# Side-chain swaps in a nanobody against a Comamonas PspA/IM30 family protein

The target was a PspA/IM30 family protein from Comamonas.

Target sequence: MSTTRIDLAKQLWQNLSKKHVAALANVRIAQEALERLQGLIADQAVKLTAAETKQRAGILAAFGLGGKAEEPAQNVADIRAHLDAFESVLTEHQQALHQAQEHAKQTDADVKDAERAILKAKASKAHDEEQQAFEAFKAAHLRHLAANTAAQGAVSGIRHDWSKLLYGDRVQIDGFVPTVPEMAQILIHQAEKGE

Starting nanobody, numbered sequentially rather than by an antibody scheme: EVQLVESGGGVVQPGGSLRLSCAASGSISSTNTMAWYRQAPGKQRELVALILSTGAAASADSVKGRFTISRVNAKDTVYLQMNSLRPEDTALYYCYMDISIGGLLLFYWGQGTLVTVSS

The two are predicted to dock like this:
């Protein structure tokens, strides 16, 4: 019923991952189409060279200038028409591949962003759980110190040095390290002000 | 230091629409996730929609198809378009942002904007 940020980020990750897989497939399709077109162009270019050589030799033979009258396997004009047609779409195929690659870069970035969002949501949840436990411990510790103070009019000599955990390293700035009685008064004052 | 300021709340009839805005101010150094939450009287706060820095977005099932989150990164602003509003959508709506600054993960909340849906 209640959707968490982790749940929604995972849902995004799943949907974006499907989009990225599809984007990679489109890159492959566009790459294969371009490679096929380039192969057709290369094949026709080889055929054109062979057909032009035979045509030139035929022209020279017809005028008695050497060579042998020989017909090319395919008409030179037809080969040129094929080559012109294939080359006319080369830029279009190159652009399609580029666009597919740019789209796949974007979907990859989207997936990575969703992965980070999942980790951030998990870190936020863990932080909230830690904070709740810390507040519960502070409350219990305050009750312990207050009871010792009330019982004997003095703060207990029980030394569990929680100062670093409660106040971090900053408690020791400029040589200040409170005594157990000073710590008890600080904790009681904080509890009275903040609950 | 980042501050989040919501606006656009108000009173609307059932079936109506509202657009909430949340502007972030202060230093924003990198990618962030933004979201809308809501809290109805006597209820726990619940997630409404989430948007990533890249613009990828999703809405919670309870509002799917009716609420759309969007953002304009150049303005550091997130929006919530609320359509087909229902009385159960009445709540205080909060903007949320997480951000990484200098390796620290920080979480920010706005003060909220009230949306009331009543006939």
């Amino acid at each position: 019923m209640s959707t968490t940020r982790i749940d929604l980020a995972k849902q995004l990750w799943q949907n974006l991952s499907k989009k990225h897989v599809a984007a990679l497939a489109n890159v492959r399709i566009a790459q294969e189409a371009l490679e096929r077109l380039q192969g057709l162009i290369a094949d026709q270019a080889v055929k054109l060279t062979a057909a032009e050589t035979k045509q030139r030799a035929g022209i020279l033979a017809a005028f008695g200038l050497g060579g042998k009258a020989e017909e090319p396997a395919q008409n030179v004009a037809d080969i040129r028409a094929h080559l012109d047609a294939f080359e006319s779409v080369l830029t279009e195929h190159q652009q399609a591949l580029h666009q597919a690659q740019e789209h796949a870069k974007q979907t990859d970035a989207d997936v990575k962003d969703a992965e980070r969002a999942i980790l951030k949501a998990k870190a936020s949840k863990a932080h909230d759980e830690e904070q709740q436990a810390f507040e519960a411990f502070k409350a219990a510790h305050l009750r312990h110190l207050a009871a010792n103070t009330a019982a004997q009019g003095a703060v207990s000599g029980i030394r569990h040095d929680w100062s670093k955990l409660l106040y971090g390293d900053r408690v020791q700035i400029d040589g200040f390290v409170p005594t157990v009685p000073e710590m008890a008064q600080i904790l009681i004052h904080q509890a009275e002000k903040g609950e | 230091e980042v501050q989040l300021v919501e606006s656009g709340g108000g009173v609307v009839q059932p079936g109506g629409s509202l657009r909430l805005s949340c502007a972030a101010s202060g230093s924003i150094s990198s990618t962030n996730t933004m979201a809308w939450y809501r809290q109805a009287p006597g209820k726990q706060r619940e997630l409404v929609a989430l948007i990533l820095s890249t613009g990828a977005a999703a809405s919670a099932d309870s509002v799917k198809g009716r609420f759309t989150i969007s953002r304009v990164n150049a303005k550091d602003t997130v929006y919530l378009q609320m359509n087909s509003l229902r009385p159960e959508d009445t709540a205080l709506y909060y903007c949320y942002m997480d951000i990484s600054i200098g390796g620290l993960l920080l979480f920010y909340w706005g003060q909220g904007t009230l949306v009331t849906v009543s006939s």

All structures and outcomes below are computed predictions, untested by experiment.

## Round 1: Asp98Glu

Asp98, in the binder's CDR3, lay against the target's Lys120 and formed a salt bridge with it. Lengthening it to glutamate sharply reduced predicted binding relative to the starting design, which was kept.

No reliable binding pose emerged. Because the charge was conserved, the extra methylene probably mattered, perhaps by misplacing the carboxylate.

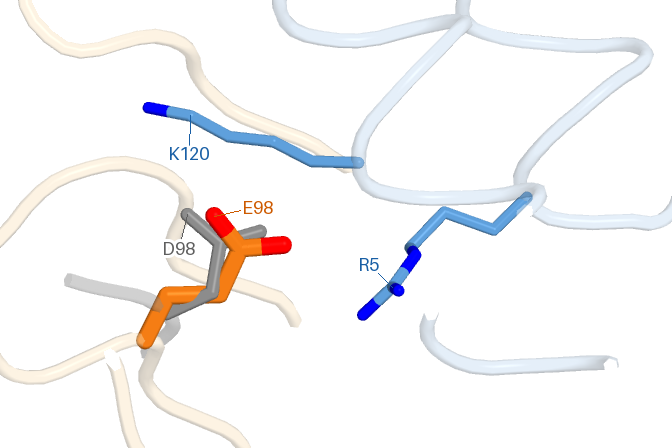
Asp98Glu near the target's Arg5 and Lys120, with the old side chain gray, the new one orange and target residues blue. Here and below, any dashes link polar atoms that lie close in one sampled model; only those that persist from model to model count as bonds in the text.

## Round 2: Thr33Asp

Thr33, in CDR1, only grazed the target's Ala117 and Lys120. With aspartate there, the binder was predicted to bind better and became the best design so far.

Asp33 formed salt bridges with the target's Arg5 and Lys120, and the binder's Asp98 also reached Arg5, although its Tyr37 lost a hydrogen bond to that residue. An acid plausibly suited this basic patch.

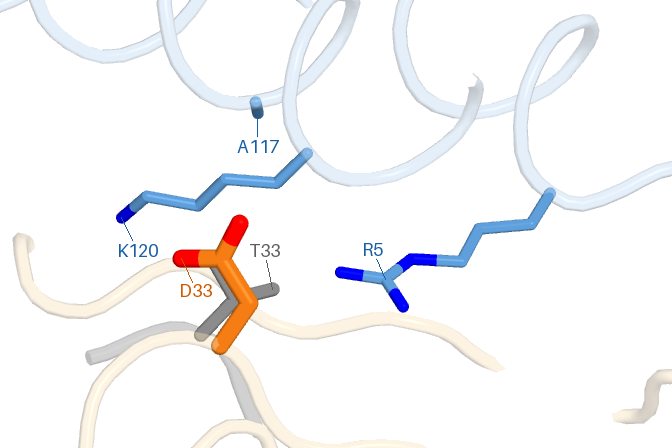
Thr33Asp with the target's Arg5, Ala117 and Lys120.

## Round 3: Tyr96Trp

Tyr96, in CDR3, hydrogen-bonded to the target's Arg5 and Ser124. The tryptophan variant roughly matched the best design so far in predicted binding and was not adopted.

Trp96 rested against Arg5 without those hydrogen bonds. The binder's Asp33 and Asp98 lost their bridges to Arg5, while Tyr37 regained its bond, so the changes may have balanced.

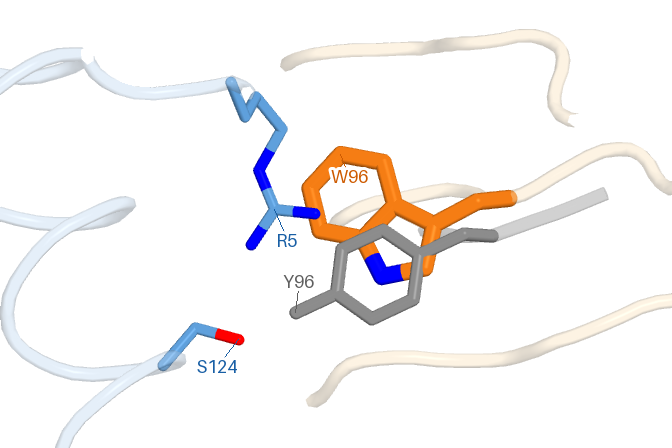
Tyr96Trp with the target's Arg5 and Ser124.

## Round 4: Thr54Arg

Thr54, in CDR2, sat against the target's Asp113. The Thr54Arg variant gained predicted affinity, and the swap was carried forward.

Arg54 extended along a target helix, lying against Ala109 and Asp113, forming a salt bridge with Asp110, and hydrogen-bonding to Gln106 and, through a backbone contact, Asp113. The binder's Leu52 and Ser53 also recovered contacts with Asp113. A long, positive side chain probably complemented this acidic stretch better than threonine could.

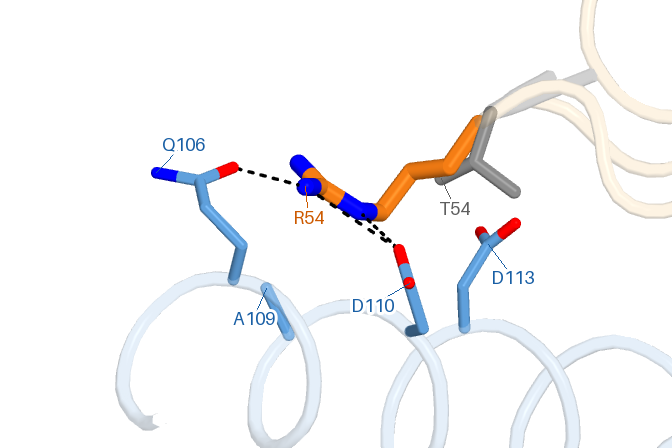
Thr54Arg with the target's Gln106, Ala109, Asp110 and Asp113.

## Round 5: Asp33Asn/Leu50Val/Ala56Leu/Ala58Ile

Asp33 now bridged to the target's Lys120 and lay near the like-charged Asp113. In CDR2, Leu50 touched the target's Arg5, Leu8 and Ala9, Ala56 touched Leu16, and Ala58 touched Leu8 and Leu12. The variant was predicted to engage the target far less strongly than the best design so far and was discarded.

Its pose was too uncertain to interpret. Shortening one hydrophobic side chain while enlarging two may have spoiled the fit, but no swap could be blamed individually.

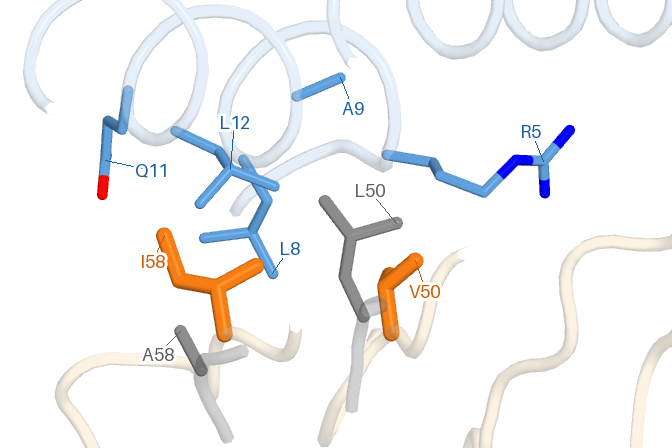
Ala58Ile and Leu50Val with the target's Arg5, Leu8, Ala9, Gln11 and Leu12.

## Round 6: Gly102Arg

Gly102, in CDR3, had no persistent contact with the target. Carrying arginine there, the binder was essentially unchanged in predicted binding, so glycine stayed.

Arg102 found no lasting partner either, which likely explained its small effect. A new hydrogen bond between the binder's Asn32 and the target's Lys120 brought no evident benefit.

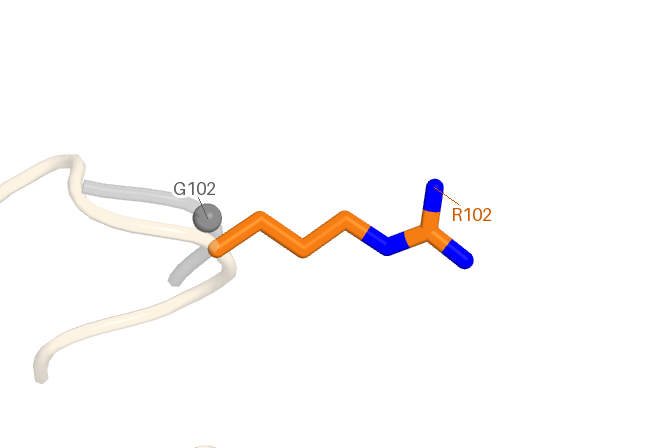
Gly102Arg, with no target residue close enough to be drawn.

## Round 7: Asp33Thr

This swap removed the acid that paired with the target's Lys120 and sat near Asp113. It left predicted binding about as it was, and Asp33 was retained.

Thr33 merely brushed the target's Ala117. The binder's Asp98 lost its bridge to Arg5, while Tyr37 bonded to Arg5 and Leu47 met the target's Thr4. The aspartate that had helped in round 2 thus seemed dispensable, perhaps because Arg54 now steadied the interface, or because Asp33's attraction to Lys120 was offset by repulsion from Asp113.

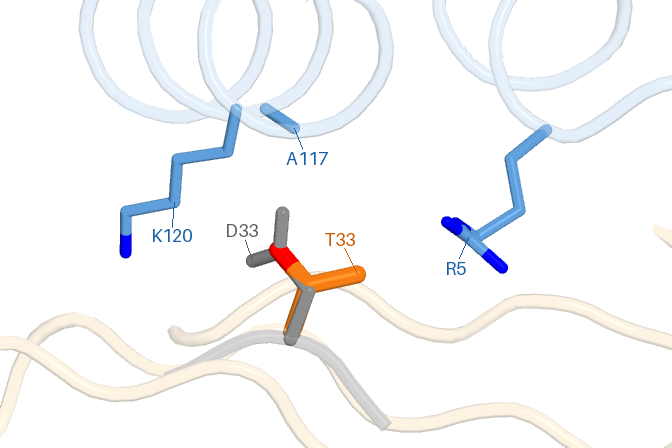
Asp33Thr with the target's Arg5, Ala117 and Lys120.

## Round 8: Asn32Ser/Leu52Ile/Tyr96Glu/Phe107Tyr

Asn32, in CDR1, skimmed the target's Lys120, and Leu52, in CDR2, nestled against Leu12, Asp113, Ala114 and Ala117. Tyr96 bonded to the target's Arg5, while Phe107, in CDR3, covered Ala123, Ser124 and His127. With these swaps, the binder was expected to bind about as well as before, and none was kept.

Ser32 and Ile52 preserved their predecessors' contacts, and Glu96 formed a salt bridge with Arg5. Tyr107 traded some packing for hydrogen bonds to the target's backbone at Lys120 and Ser124. These exchanges were apparently of similar overall value.

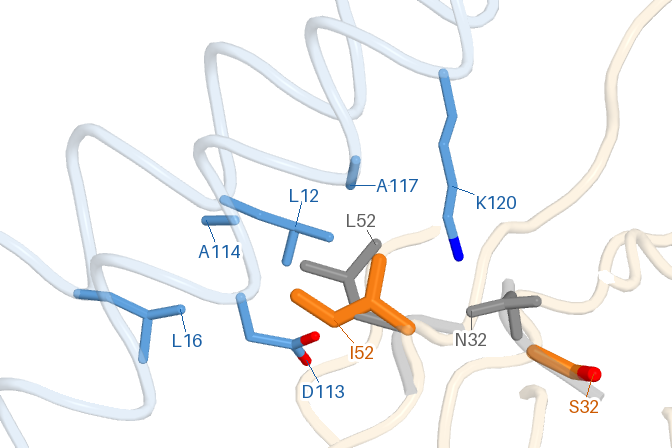
Leu52Ile and Asn32Ser with the target's Leu12, Leu16, Asp113, Ala114, Ala117 and Lys120.

## Round 9: Thr31Asp/Ala56Asn/Ala58Gly/Tyr96Arg

Thr31, in CDR1, had no regular partner. Ala56 touched the target's Leu16, Ala58 touched Leu8 and Leu12, and Tyr96 leaned on and bonded to Arg5. This combination outperformed the best design so far in predicted binding and replaced it.

Asp31 made a salt bridge and a backbone hydrogen bond with the target's Lys120, though it lay near Asp113. Asn56 kept the Leu16 contact and bonded to Asp110, while Gly58 gave up most of its packing. Arg96, despite the nearby positive Arg5, reached the target's Ser124 and Asp128. The added polar contacts may have outweighed the costs, but credit belonged to the group.

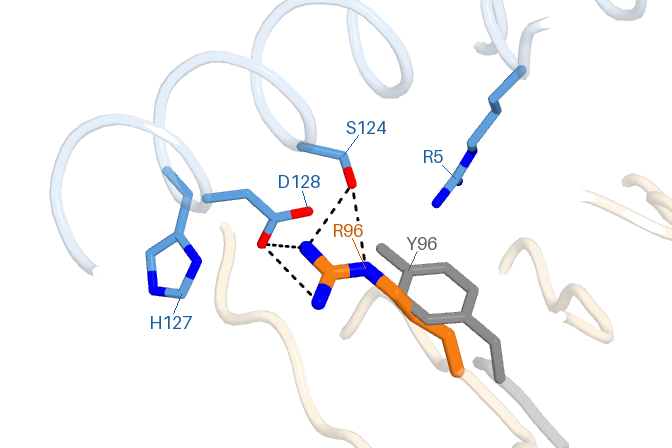
Tyr96Arg with the target's Arg5, Ser124, His127 and Asp128.

## Round 10: Asp31Gly

Asp31 held the target's Lys120 through both side chain and backbone. The glycine variant kept roughly the same predicted affinity and was not carried forward.

Gly31 preserved the backbone hydrogen bond. The lost salt bridge had seemingly been worth little, possibly because the acid also faced the target's Asp113.

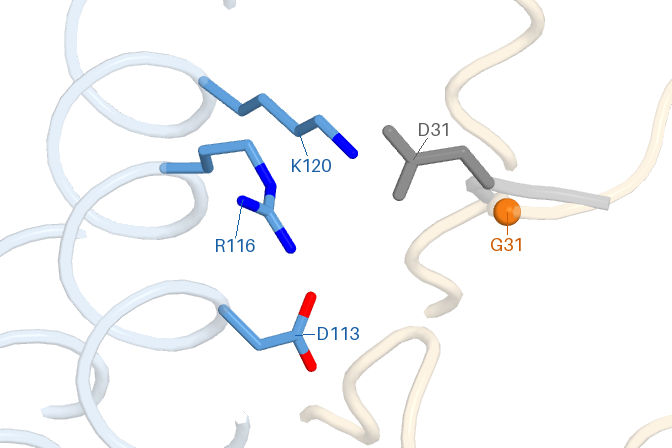
Asp31Gly with the target's Asp113, Arg116 and Lys120.

## Round 11: Arg96Tyr/Ile99Asn/Leu104Thr/Leu106Asn

Among these CDR3 residues, only Arg96 made steady contacts, with the target's Ser124 and Asp128. The variant was predicted to engage the target about as strongly as the best design so far, which stood.

Tyr96 returned to the target's Arg5, the binder's Asp98 regained its bridge to Lys120, and the other new side chains remained unengaged. Position 96 appeared to have alternative, comparably useful partners.

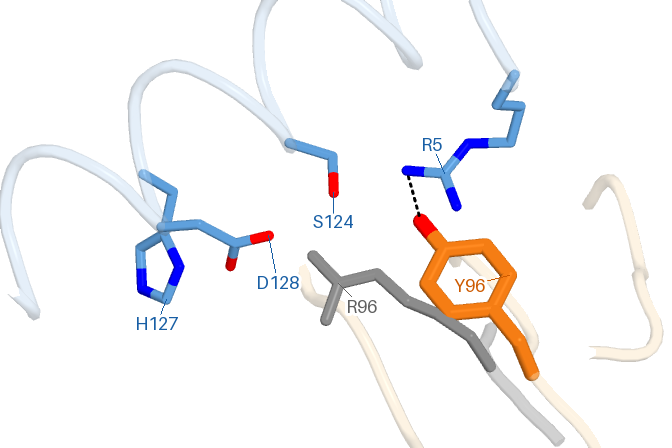
Arg96Tyr with the target's Arg5, Ser124, His127 and Asp128.

## Round 12: Leu50Arg/Gly58Tyr/Arg96Trp/Asp98Glu

Leu50 lay against the target's Arg5, Leu8 and Ala9, and Gly58 lightly touched Leu8 and Leu12. Arg96 paired with the target's Asp128, and Asp98 with Arg5. Carrying these swaps, the binder was severely impaired in predicted binding and was set aside.

Tyr58 occupied the target's Leu8, Ala9 and Leu12 surface, while Arg50 only grazed Ala117, Lys120 and Ala121. Trp96 had no stable partner, and Glu98 touched Lys120 without a salt bridge. Charge and bulk at the hydrophobic patch may have displaced the binder, although Asp98Glu had been damaging alone.

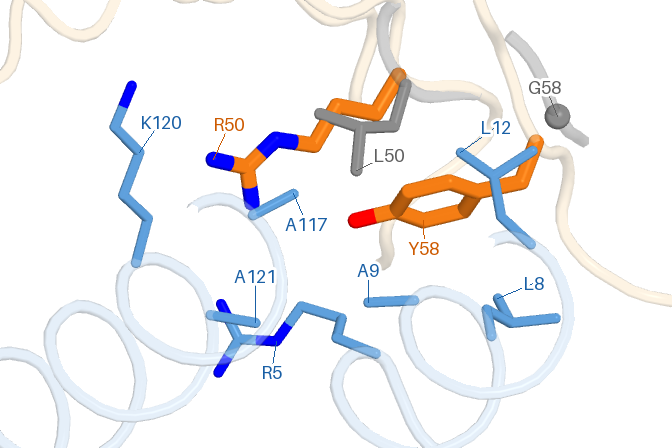
Leu50Arg and Gly58Tyr, with the old binder laid onto the new pose, beside the target's Arg5, Leu8, Ala9, Leu12, Ala117, Lys120 and Ala121.

## Round 13: Asp31Gln

Here a neutral amide replaced the acid bound to the target's Lys120. The swap made little difference to predicted binding, and Asp31 remained.

Gln31 kept no consistent contact, suggesting that even the backbone hydrogen bond at this position was optional.

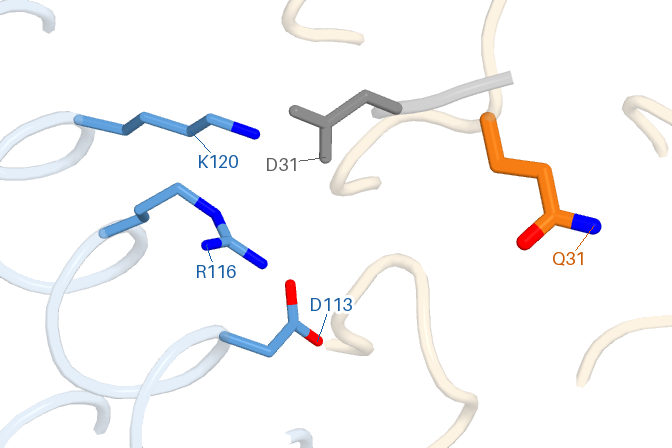
Asp31Gln with the target's Asp113, Arg116 and Lys120.

## Round 14: Leu52Tyr/Ser53Lys/Arg54Phe/Arg96Gly

Leu52 fitted against the target's Leu12, Asp113, Ala114 and Ala117, and Ser53 made a backbone hydrogen bond with Asp113. Arg54 and Arg96 paired with the target's Asp110 and Asp128, respectively. The altered binder was predicted to bind far worse and was dropped.

No dependable pose was found. Crowding in CDR2 and the loss of both arginines were plausible causes that could not be separated.

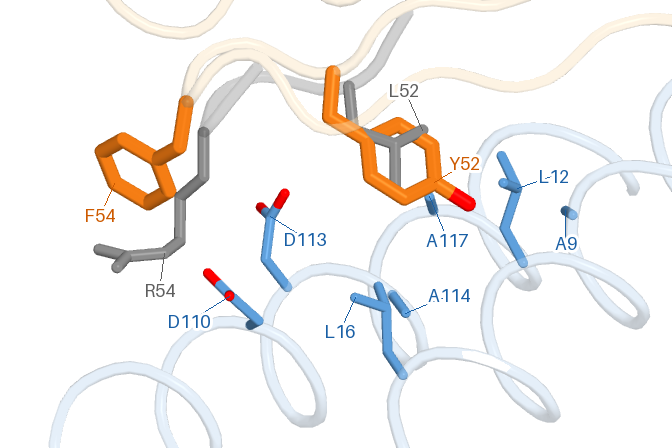
Leu52Tyr and Arg54Phe with the target's Ala9, Leu12, Leu16, Asp110, Asp113, Ala114 and Ala117.

## Round 15: Asp33Phe/Leu52Tyr/Asn56Gln/Asp98Glu

Asp33 and Asp98 bridged to the target's Lys120 and Arg5, respectively. Leu52 packed around the target's Leu12 and Ala114, while Asn56 contacted Leu16 and Asp110. The best design so far remained much the stronger predicted binder, and the variant was rejected.

Phe33 leaned on Arg5, Tyr52 lost touch with Asp113 and Ala114, and Gln56 scarcely reached its predecessor's partners. Glu98 still bridged to Arg5, but the binder's Ser53 and Arg54 lost hydrogen bonds to Asp113 and Gln106. Larger side chains had probably loosened the fit, though no swap was isolated.

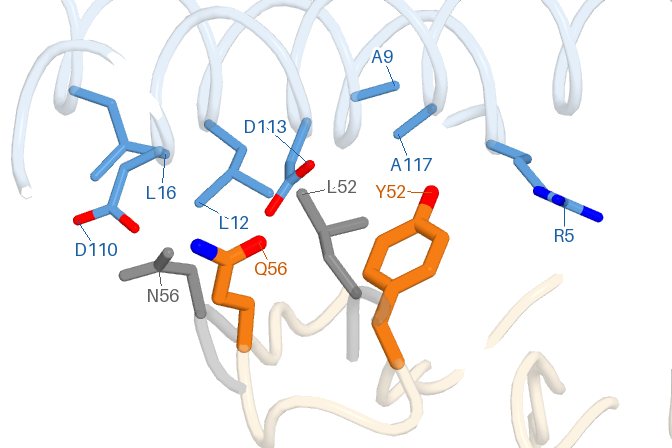
Leu52Tyr and Asn56Gln with the target's Arg5, Ala9, Leu12, Leu16, Asp110, Asp113 and Ala117.

## Thr31Asp/Thr33Asp/Thr54Arg/Ala56Asn/Ala58Gly/Tyr96Arg

The best design overall came from round 9. It had a confidently modelled interface and was predicted to bind far better than the starting nanobody.

Final sequence: EVQLVESGGGVVQPGGSLRLSCAASGSISSDNDMAWYRQAPGKQRELVALILSRGNAGSADSVKGRFTISRVNAKDTVYLQMNSLRPEDTALYYCRMDISIGGLLLFYWGQGTLVTVSS

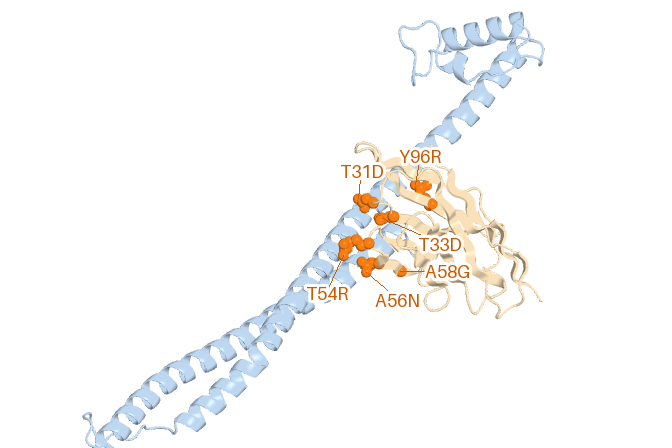
The final complex, with the target pale blue, the binder pale orange and the side chains that differ from the start as orange spheres.

The predictions favored a hydrophobic center bordered by complementary charges. The binder's Leu47, Leu50 and Leu52 covered the surface around the target's Leu8, Ala9, Leu12 and Ala114, while Leu105 and Phe107 rested on the helix from Lys120 to His127. Arginine at binder position 54 suited the target's Asp110 and Asp113, and the short Asp98 suited its basic Arg5 and Lys120. Aspartate at position 33 helped initially but was later replaceable. Positions 31 and 96 tolerated varied chemistry, and small residues at 56 and 58 were favored only as part of a combination.

The predictions argued most directly against glutamate at position 98, since every variant carrying it fared far worse. With less certainty, because these swaps came only in groups, they also disfavored replacing Leu50, placing tyrosine at 52, or putting bulky residues at 56 and 58.